The starting design was a 121-residue nanobody (VHH) directed at a DUF1840 domain-containing protein from Gammaproteobacteria.

Target sequence: MLVTFETQAHANITMFGEVAVTLLKLMGLSGTVPGALLAADVPAALERLRQAVAEQSDVPLDPAREPAAKDTGEERHVSLGHRALPLIKLLEDAAAAGQNVMWDNP

Starting nanobody: EVQLVESGGGLVQPGGSLTLSCAASGFTVSDYIMAWYRQAPGKKRELVAGIDEYGYLSYMDSVKGRFTISRDNAKNSVYLQMNSLRAEDTAVYYCARMVDGGPGKRTYLHWGQGTLVTVSS

Folding the sequences together gives this model.
């Protein structure tokens, strides 16, 4: 499934449900979809996500990635940090503006 | 103008294989979440496989190990390799691009016209 994160303070961020649930759990949440964070809870969730990313940077999120038939020698690994960056920015903008964050299947 | 053109559908025996193609124009496929959805008669469209702008792959459980999504950036195209096809895979298959909205605006899918896959003995 796809999951879209929404707040009045930022453009929507959409990702695959597996990635979204992983990031939600790193924020200290259950990972249920749909869900919401009240504005008052956004700063703590943001800090938990930042700390989790700092501890696990450069670790692949999931073995399910592009097929291994890469012939360029270029690594296509997507780190936890790279996948989390758009959501971190959304949470930062929501925290600064005192706005709720919601997520659902689009 | 954005266009998604699917091809490669057809009639195939159970256990057979097909490769679906989605040729995109008006945007760069690697900048978006691209996905294959399918719709069987009387059913809602369901996400079959997807690839995001970071190269992460997602599959529905029933197609894992049988279907492979891939992207060719030089041809601006997305593919679905379907192996070990079953009768329940019979559907119209759609290529889709995810379009995120700005603040207060909706996220939506931009669809191609679809290509019919029929798996029948």
């Amino acid at each position: 499934m796809l999951v879209t994160f929404e707040t009045q303070a930022h453009a929507n961020i959409t990702m695959f449900g597996e990635v979204a649930v992983t990031l939600l759990k790193l924020m200290g949440l259950s990972g249920t979809v749909p869900g919401a964070l009240l504005a008052a809870d956004v700063p703590a969730a943001l800090e938990r996500l930042r700390q989790a990313v700092a501890e696990q940077s450069d670790v692949p999120l999931d073995p399910a990635r592009e097929p291994a038939a890469k012939d360029t020698g270029e690594e296509r690994h997507v780190s936890l940090g790279h996948r989390a960056l758009p959501l971190i920015k959304l949470l930062e903008d929501a925290a600064a503006a005192g706005q709720n964050v919601m997520w659902d299947n689009p | 103008e954005v266009q998604l053109v699917e091809s490669g559908g057809g009639l195939v025996q159970p256990g057979g294989s097909l490769t679906l193609s989605c040729a995109a124009s008006g945007f760069t496929v690697s900048d978006y979440i691209m996905a294959w959805y399918r719709q069987a008669p009387g059913k809602k469209r369901e996400l079959v496989a997807g690839i995001d702008e970071y190269g992460y792959l997602s599959y529905m459980d029933s197609v894992k190990g049988r279907f492979t999504i891939s992207r060719d950036n030089a041809k601006n195209s997305v593919y679905l390799q379907m192996n070990s096809l079953r009768a329940e895979d019979t559907a119209v298959y759609y290529c889709a691009r995810m379009v995120d909205g700005g603040p207060g605006k909706r996220t939506y899918l931009h669809w191609g016209q679809g290509t019919l896959v029929t798996v029948s003995s």

All structures and outcomes described here were predicted by computation, and none was checked by experiment. Residues are numbered sequentially along each chain, not by an antibody scheme.

The nanobody sat across the target strand spanning I13 to F16. Its CDR3 followed that strand and the preceding loop, hydrogen-bonding to target N12 and T14. Binder I33 in CDR1 and D52, Y56 and S58 in CDR2 gathered around target F16, with D52 also forming a salt bridge to R83 on a target helix. Framework residue L47 touched target M1.

With I51W, the predicted complex seemed more loosely bound. In CDR2, I51 had rested against target E66, whereas the tryptophan variant could not be placed reliably. The large indole may have been hard to accommodate, and the starting design remained the current lead.

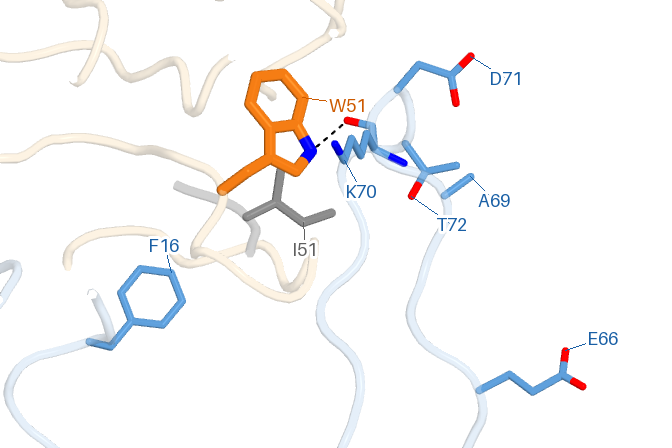
I51W near target F16 and E66, with the old side chain in gray, the new one in orange and target residues in blue. Only one of the repeated predictions is pictured each time, with dashes for its possible hydrogen bonds; some don't hold up in repeat predictions, and the text doesn't count them.

The modelled interface after S58W was plausibly more stable. This CDR2 serine had touched target F16 and hydrogen-bonded to E18. Tryptophan kept only the F16 contact, and binder Y54 lost its contact with target V78. A broader aromatic surface against F16 probably outweighed those losses, and the variant became the current lead.

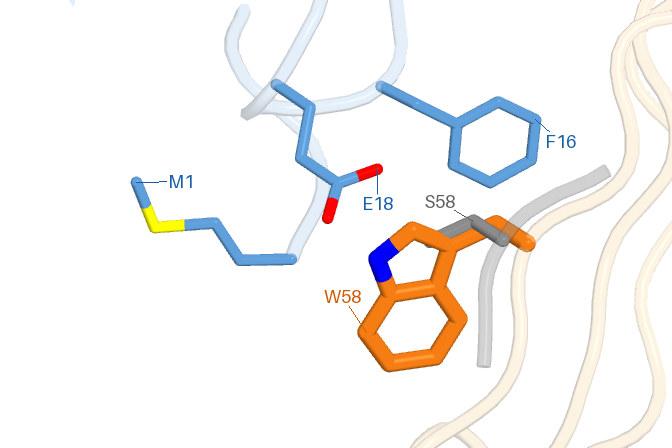
S58W with target M1, F16 and E18.

Once P103G was introduced, the predicted interaction weakened. The CDR3 proline had lain against target H10 and A11, but glycine made no lasting contact and the nanobody shifted. Removing the ring likely cost both packing surface and loop rigidity, and the mutation was dropped.

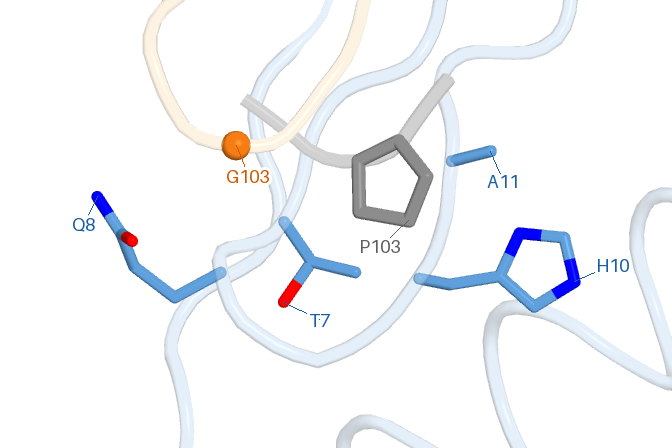
P103G beside target T7, Q8, H10 and A11.

Applied to the current lead, Y54F+Y56H was predicted to disfavor binding strongly. In CDR2, Y54 had contacted target H82, while Y56 had covered target F16, V19 and R83. The variant had no dependable binding mode and was discarded. Either the missing hydroxyl at 54 or the smaller, more polar ring at 56 could have been responsible.

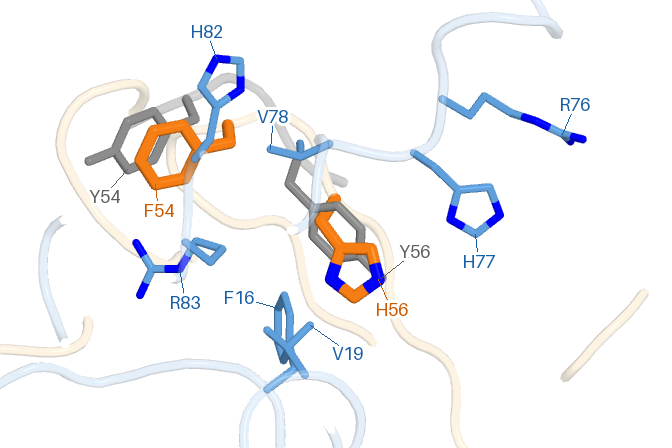
Y54F+Y56H among target F16, V19, H82 and R83.

With T107L, the modelled complex seemed less tightly bound. This CDR3 position exchanged a hydrogen bond to target N12 for packing against target T14 and P106. The nanobody moved, separating its I33 from target L2 and its M98 from target T14, and breaking the bond from its D100 to the T14 backbone. The added nonpolar contact apparently did not repay that disruption, so threonine stayed.

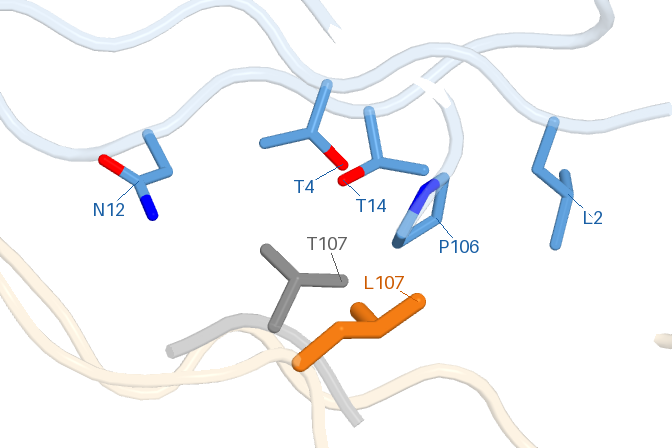
T107L with target L2, N12, T14 and P106.

The computed interface after G101H was plausibly far less stable. The backbone hydrogen bond between this CDR3 residue and target N12 survived, while the nanobody shifted and its P103 gained contact with target Q8. These contacts did not explain so large a penalty, though the loop may need a conformation that favors glycine. The lead was unchanged.

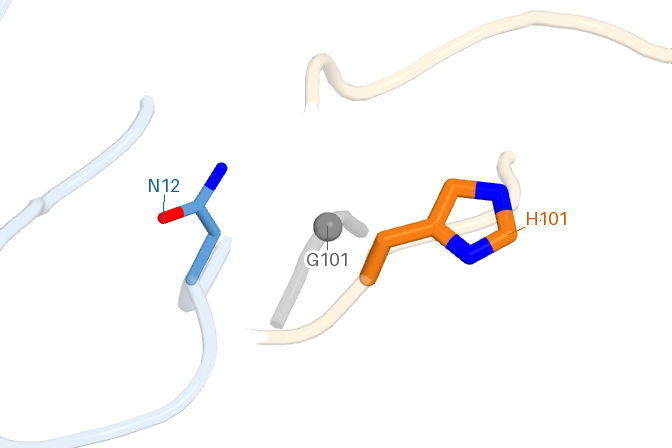
G101H beside target N12.

Once G104T was introduced, the interaction was predicted to weaken. G104 in CDR3 had only grazed target T7 and Q8, and threonine grazed Q8 alone. The nanobody repositioned, bringing its Y56 against target D62 and its P103 against target Q8. A branched side chain may have strained the loop despite those gains, and glycine was retained.

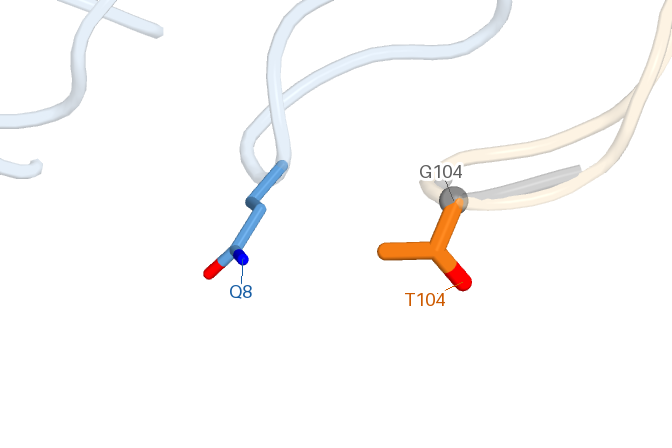
G104T beside target Q8.

On the current lead, D100Y strongly disfavored predicted binding. This CDR3 aspartate had fitted against target N12, I13 and T14, hydrogen-bonding to both the backbone and side chain of T14. With tyrosine, no credible placement emerged, and the variant was set aside. A bulky ring probably could not reproduce that compact polar fit.

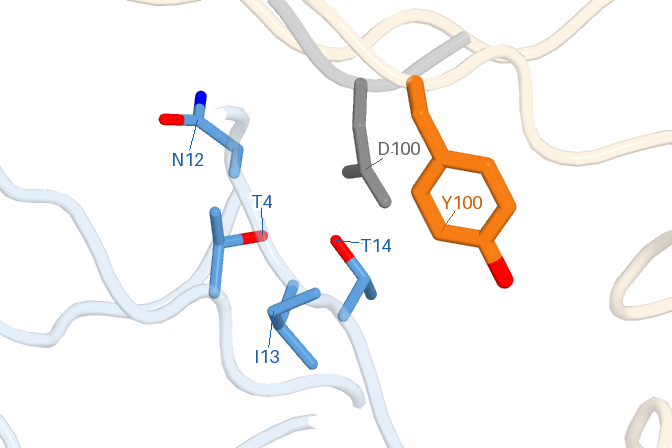
D100Y with target T4, N12, I13 and T14.

With I33S+D100L, the predicted complex seemed much more loosely bound. Binder I33 had bridged target L2, T14 and F16, and binder D100 had bonded to T14. The variant's position was uncertain, and it was not kept. Serine offered less hydrophobic surface and leucine no side-chain hydrogen bonds, but their effects could not be separated.

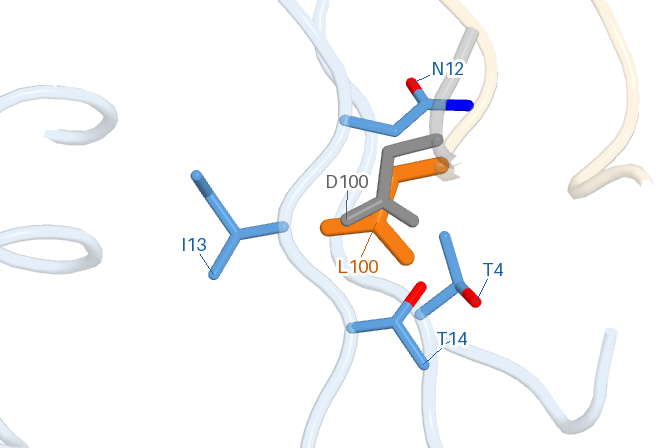
D100L, from I33S+D100L, overlaid on the earlier design's pose beside target N12, I13 and T14.

The modelled interface after D52F was plausibly much less stable. In the current lead, this CDR2 aspartate touched target F16; with phenylalanine, the nanobody found no convincing orientation. Another ring may have crowded the F16 patch, and it also removed the charge that had paired with target R83 in the starting design. Aspartate stayed.

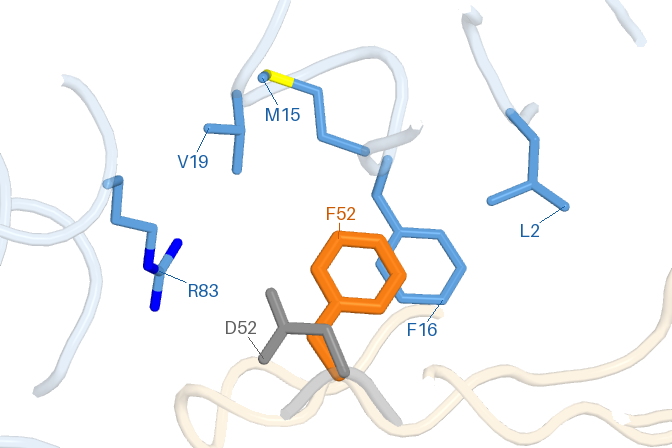
D52F overlaid on the earlier design's pose, with target M15, F16, V19 and R83.

Once P103A+K105G was introduced, the predicted interaction strengthened. In CDR3, alanine kept the proline's contact with target H10 but not A11, and glycine preserved the lysine's backbone hydrogen bond to target N12. No new contact accounted for the gain, although the loop may have settled more comfortably. Both mutations entered the current lead, with neither credited alone.

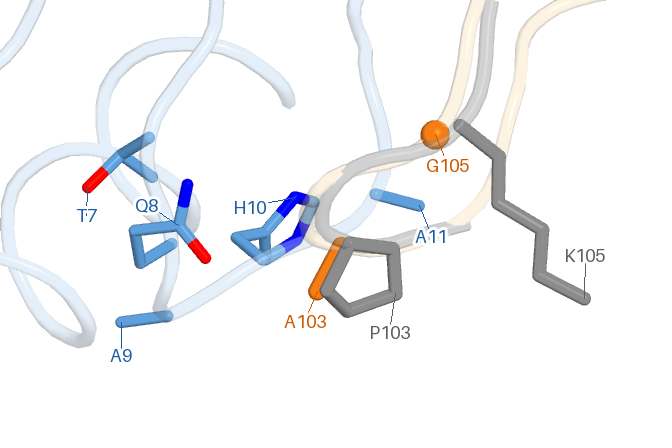
P103A+K105G along the target loop from T7 to A11.

Applied to this new lead, G101H was computed to disfavor binding strongly. The backbone bond to target N12 again persisted, but neighboring binder D100 lost contact with target I13. The altered CDR3 thus appeared no more tolerant of histidine here, and glycine was kept.

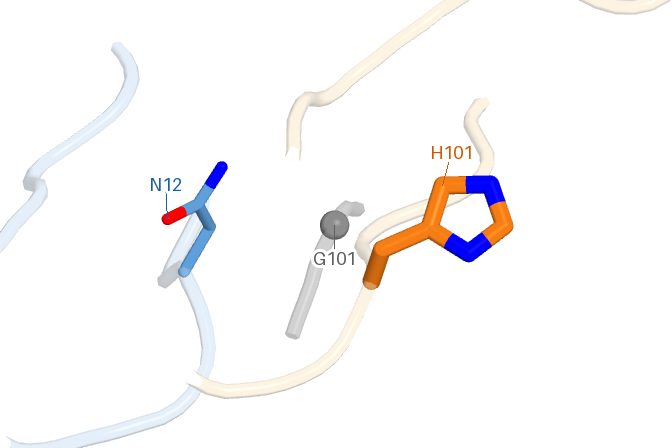
G101H in the P103A+K105G background, beside target N12.

With R106L, the modelled complex seemed about as tightly bound as before. Both arginine and leucine merely brushed target N12, suggesting that this CDR3 side chain and its charge contributed little. The mutation was not carried forward.

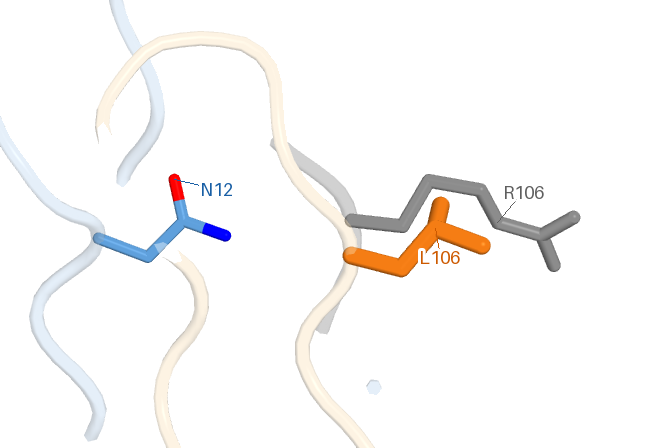
R106L near target N12.

The predicted interface after A103T was plausibly less stable. Threonine retained the contact with target H10, added one with A9 and hydrogen-bonded to the A11 backbone, while binder L47 lost contact with target L2. The local gains may have come at the expense of fit elsewhere, and alanine remained.

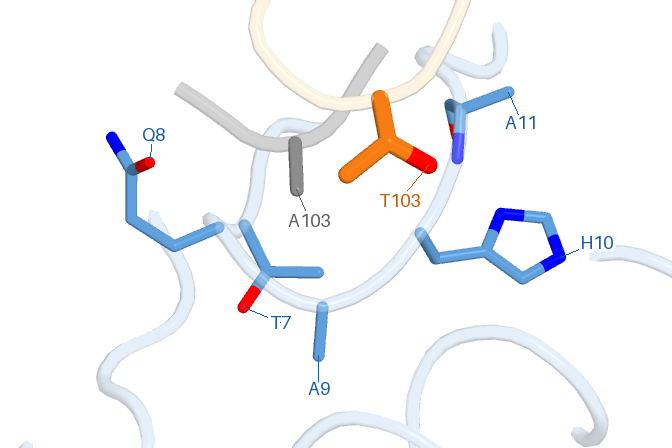
A103T with target A9, H10 and A11.

Once Y54H+G105S was introduced, the computed interaction weakened sharply. Binder Y54 had leaned on target R83, whereas histidine only skimmed target H82. The nanobody shifted, and the salt bridge from its D52 to R83, present in this lead, disappeared. Binder S105 kept the backbone bond to target N12. The losses pointed toward CDR2, but an effect of serine on CDR3 could not be excluded, and neither mutation was adopted.

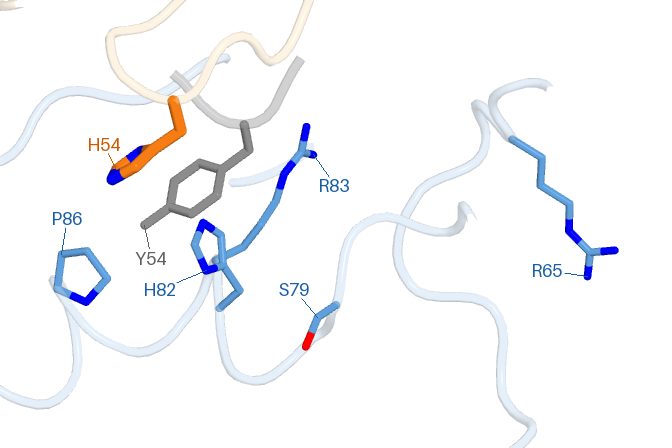
Y54H, from Y54H+G105S, near target H82, R83 and P86.

Applied to the current lead, T107S was predicted to favor binding. Serine preserved the hydrogen bond to target N12 while giving up contact with target T4, and binder L47 no longer touched target L2. Together with the leucine result, this suggested that the hydroxyl mattered and that less bulk let CDR3 sit more easily. The variant became the current lead.

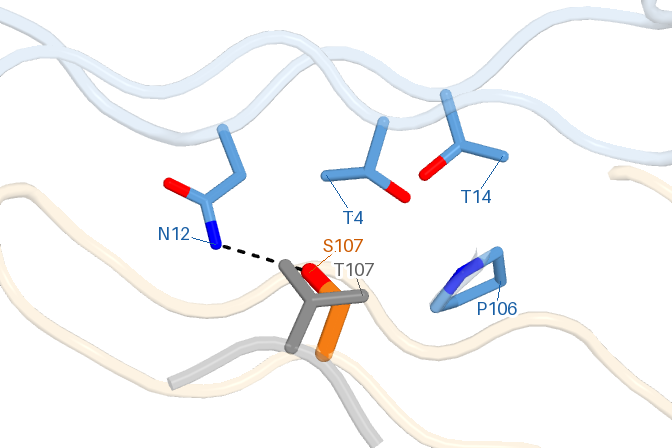
T107S with target T4, N12, T14 and P106.

With D100Y on this background, the predicted complex seemed far more loosely bound. Aspartate had still lain along target N12 to T14, with its hydrogen bonds to T14 intact, and the tyrosine variant again could not be positioned with confidence. The repeated result suggested a constraint that nearby CDR3 mutations had not relieved, and the lead stood.

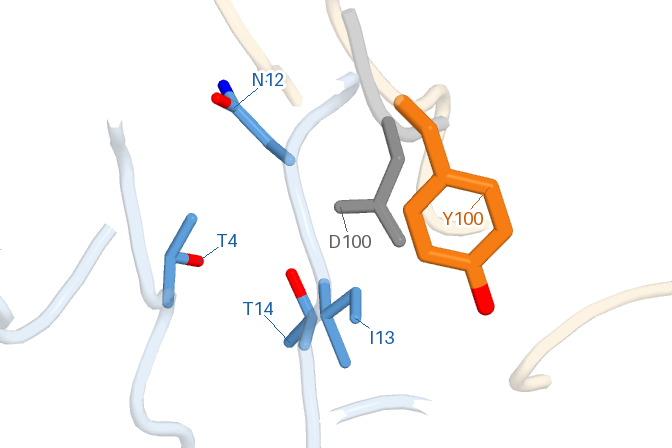
D100Y in the T107S background, with target N12, I13 and T14.

The best design overall carried S58W+P103A+K105G+T107S. It was predicted to bind far better than the starting nanobody, with moderate confidence in the modelled interface.

Final nanobody: EVQLVESGGGLVQPGGSLTLSCAASGFTVSDYIMAWYRQAPGKKRELVAGIDEYGYLWYMDSVKGRFTISRDNAKNSVYLQMNSLRAEDTAVYYCARMVDGGAGGRSYLHWGQGTLVTVSS

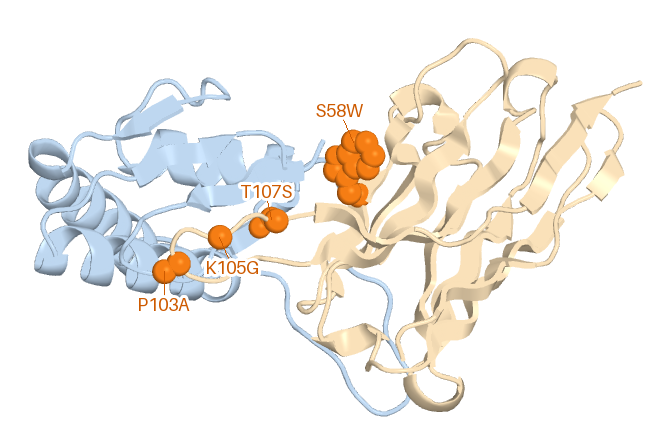
The whole final complex, with the target in pale blue, the binder in pale orange and side chains that differ from the start as orange spheres.

Overall, the predictions favored a binder that combined hydrophobic packing around target F16 with a close polar fit along target N12 to T14. Binder I33, L47, Y56 and W58 supplied the packing, and position 58 benefited from a large aromatic. Beside them, the preferred arrangement placed an acidic D52 and a tyrosine at 54 against target R83. In CDR3, M98 rested on target T14 and P106, while the other contacts came from small residues: aspartate at 100 to bond with T14, glycines at 101 and 105 and serine at 107 to bond with N12, and alanine at 103 against H10.

The predictions argued against bulky replacements at binder positions 51, 52, 100, 101 and 107, against threonine at 103 or 104, and against removing the side chain at 103. Both paired changes involving the CDR2 tyrosines were also disfavored. Extra contacts were a poor guide on their own, since the CDR3 variants that gained them lost predicted binding, while those carried forward kept the existing hydrogen bonds with smaller side chains.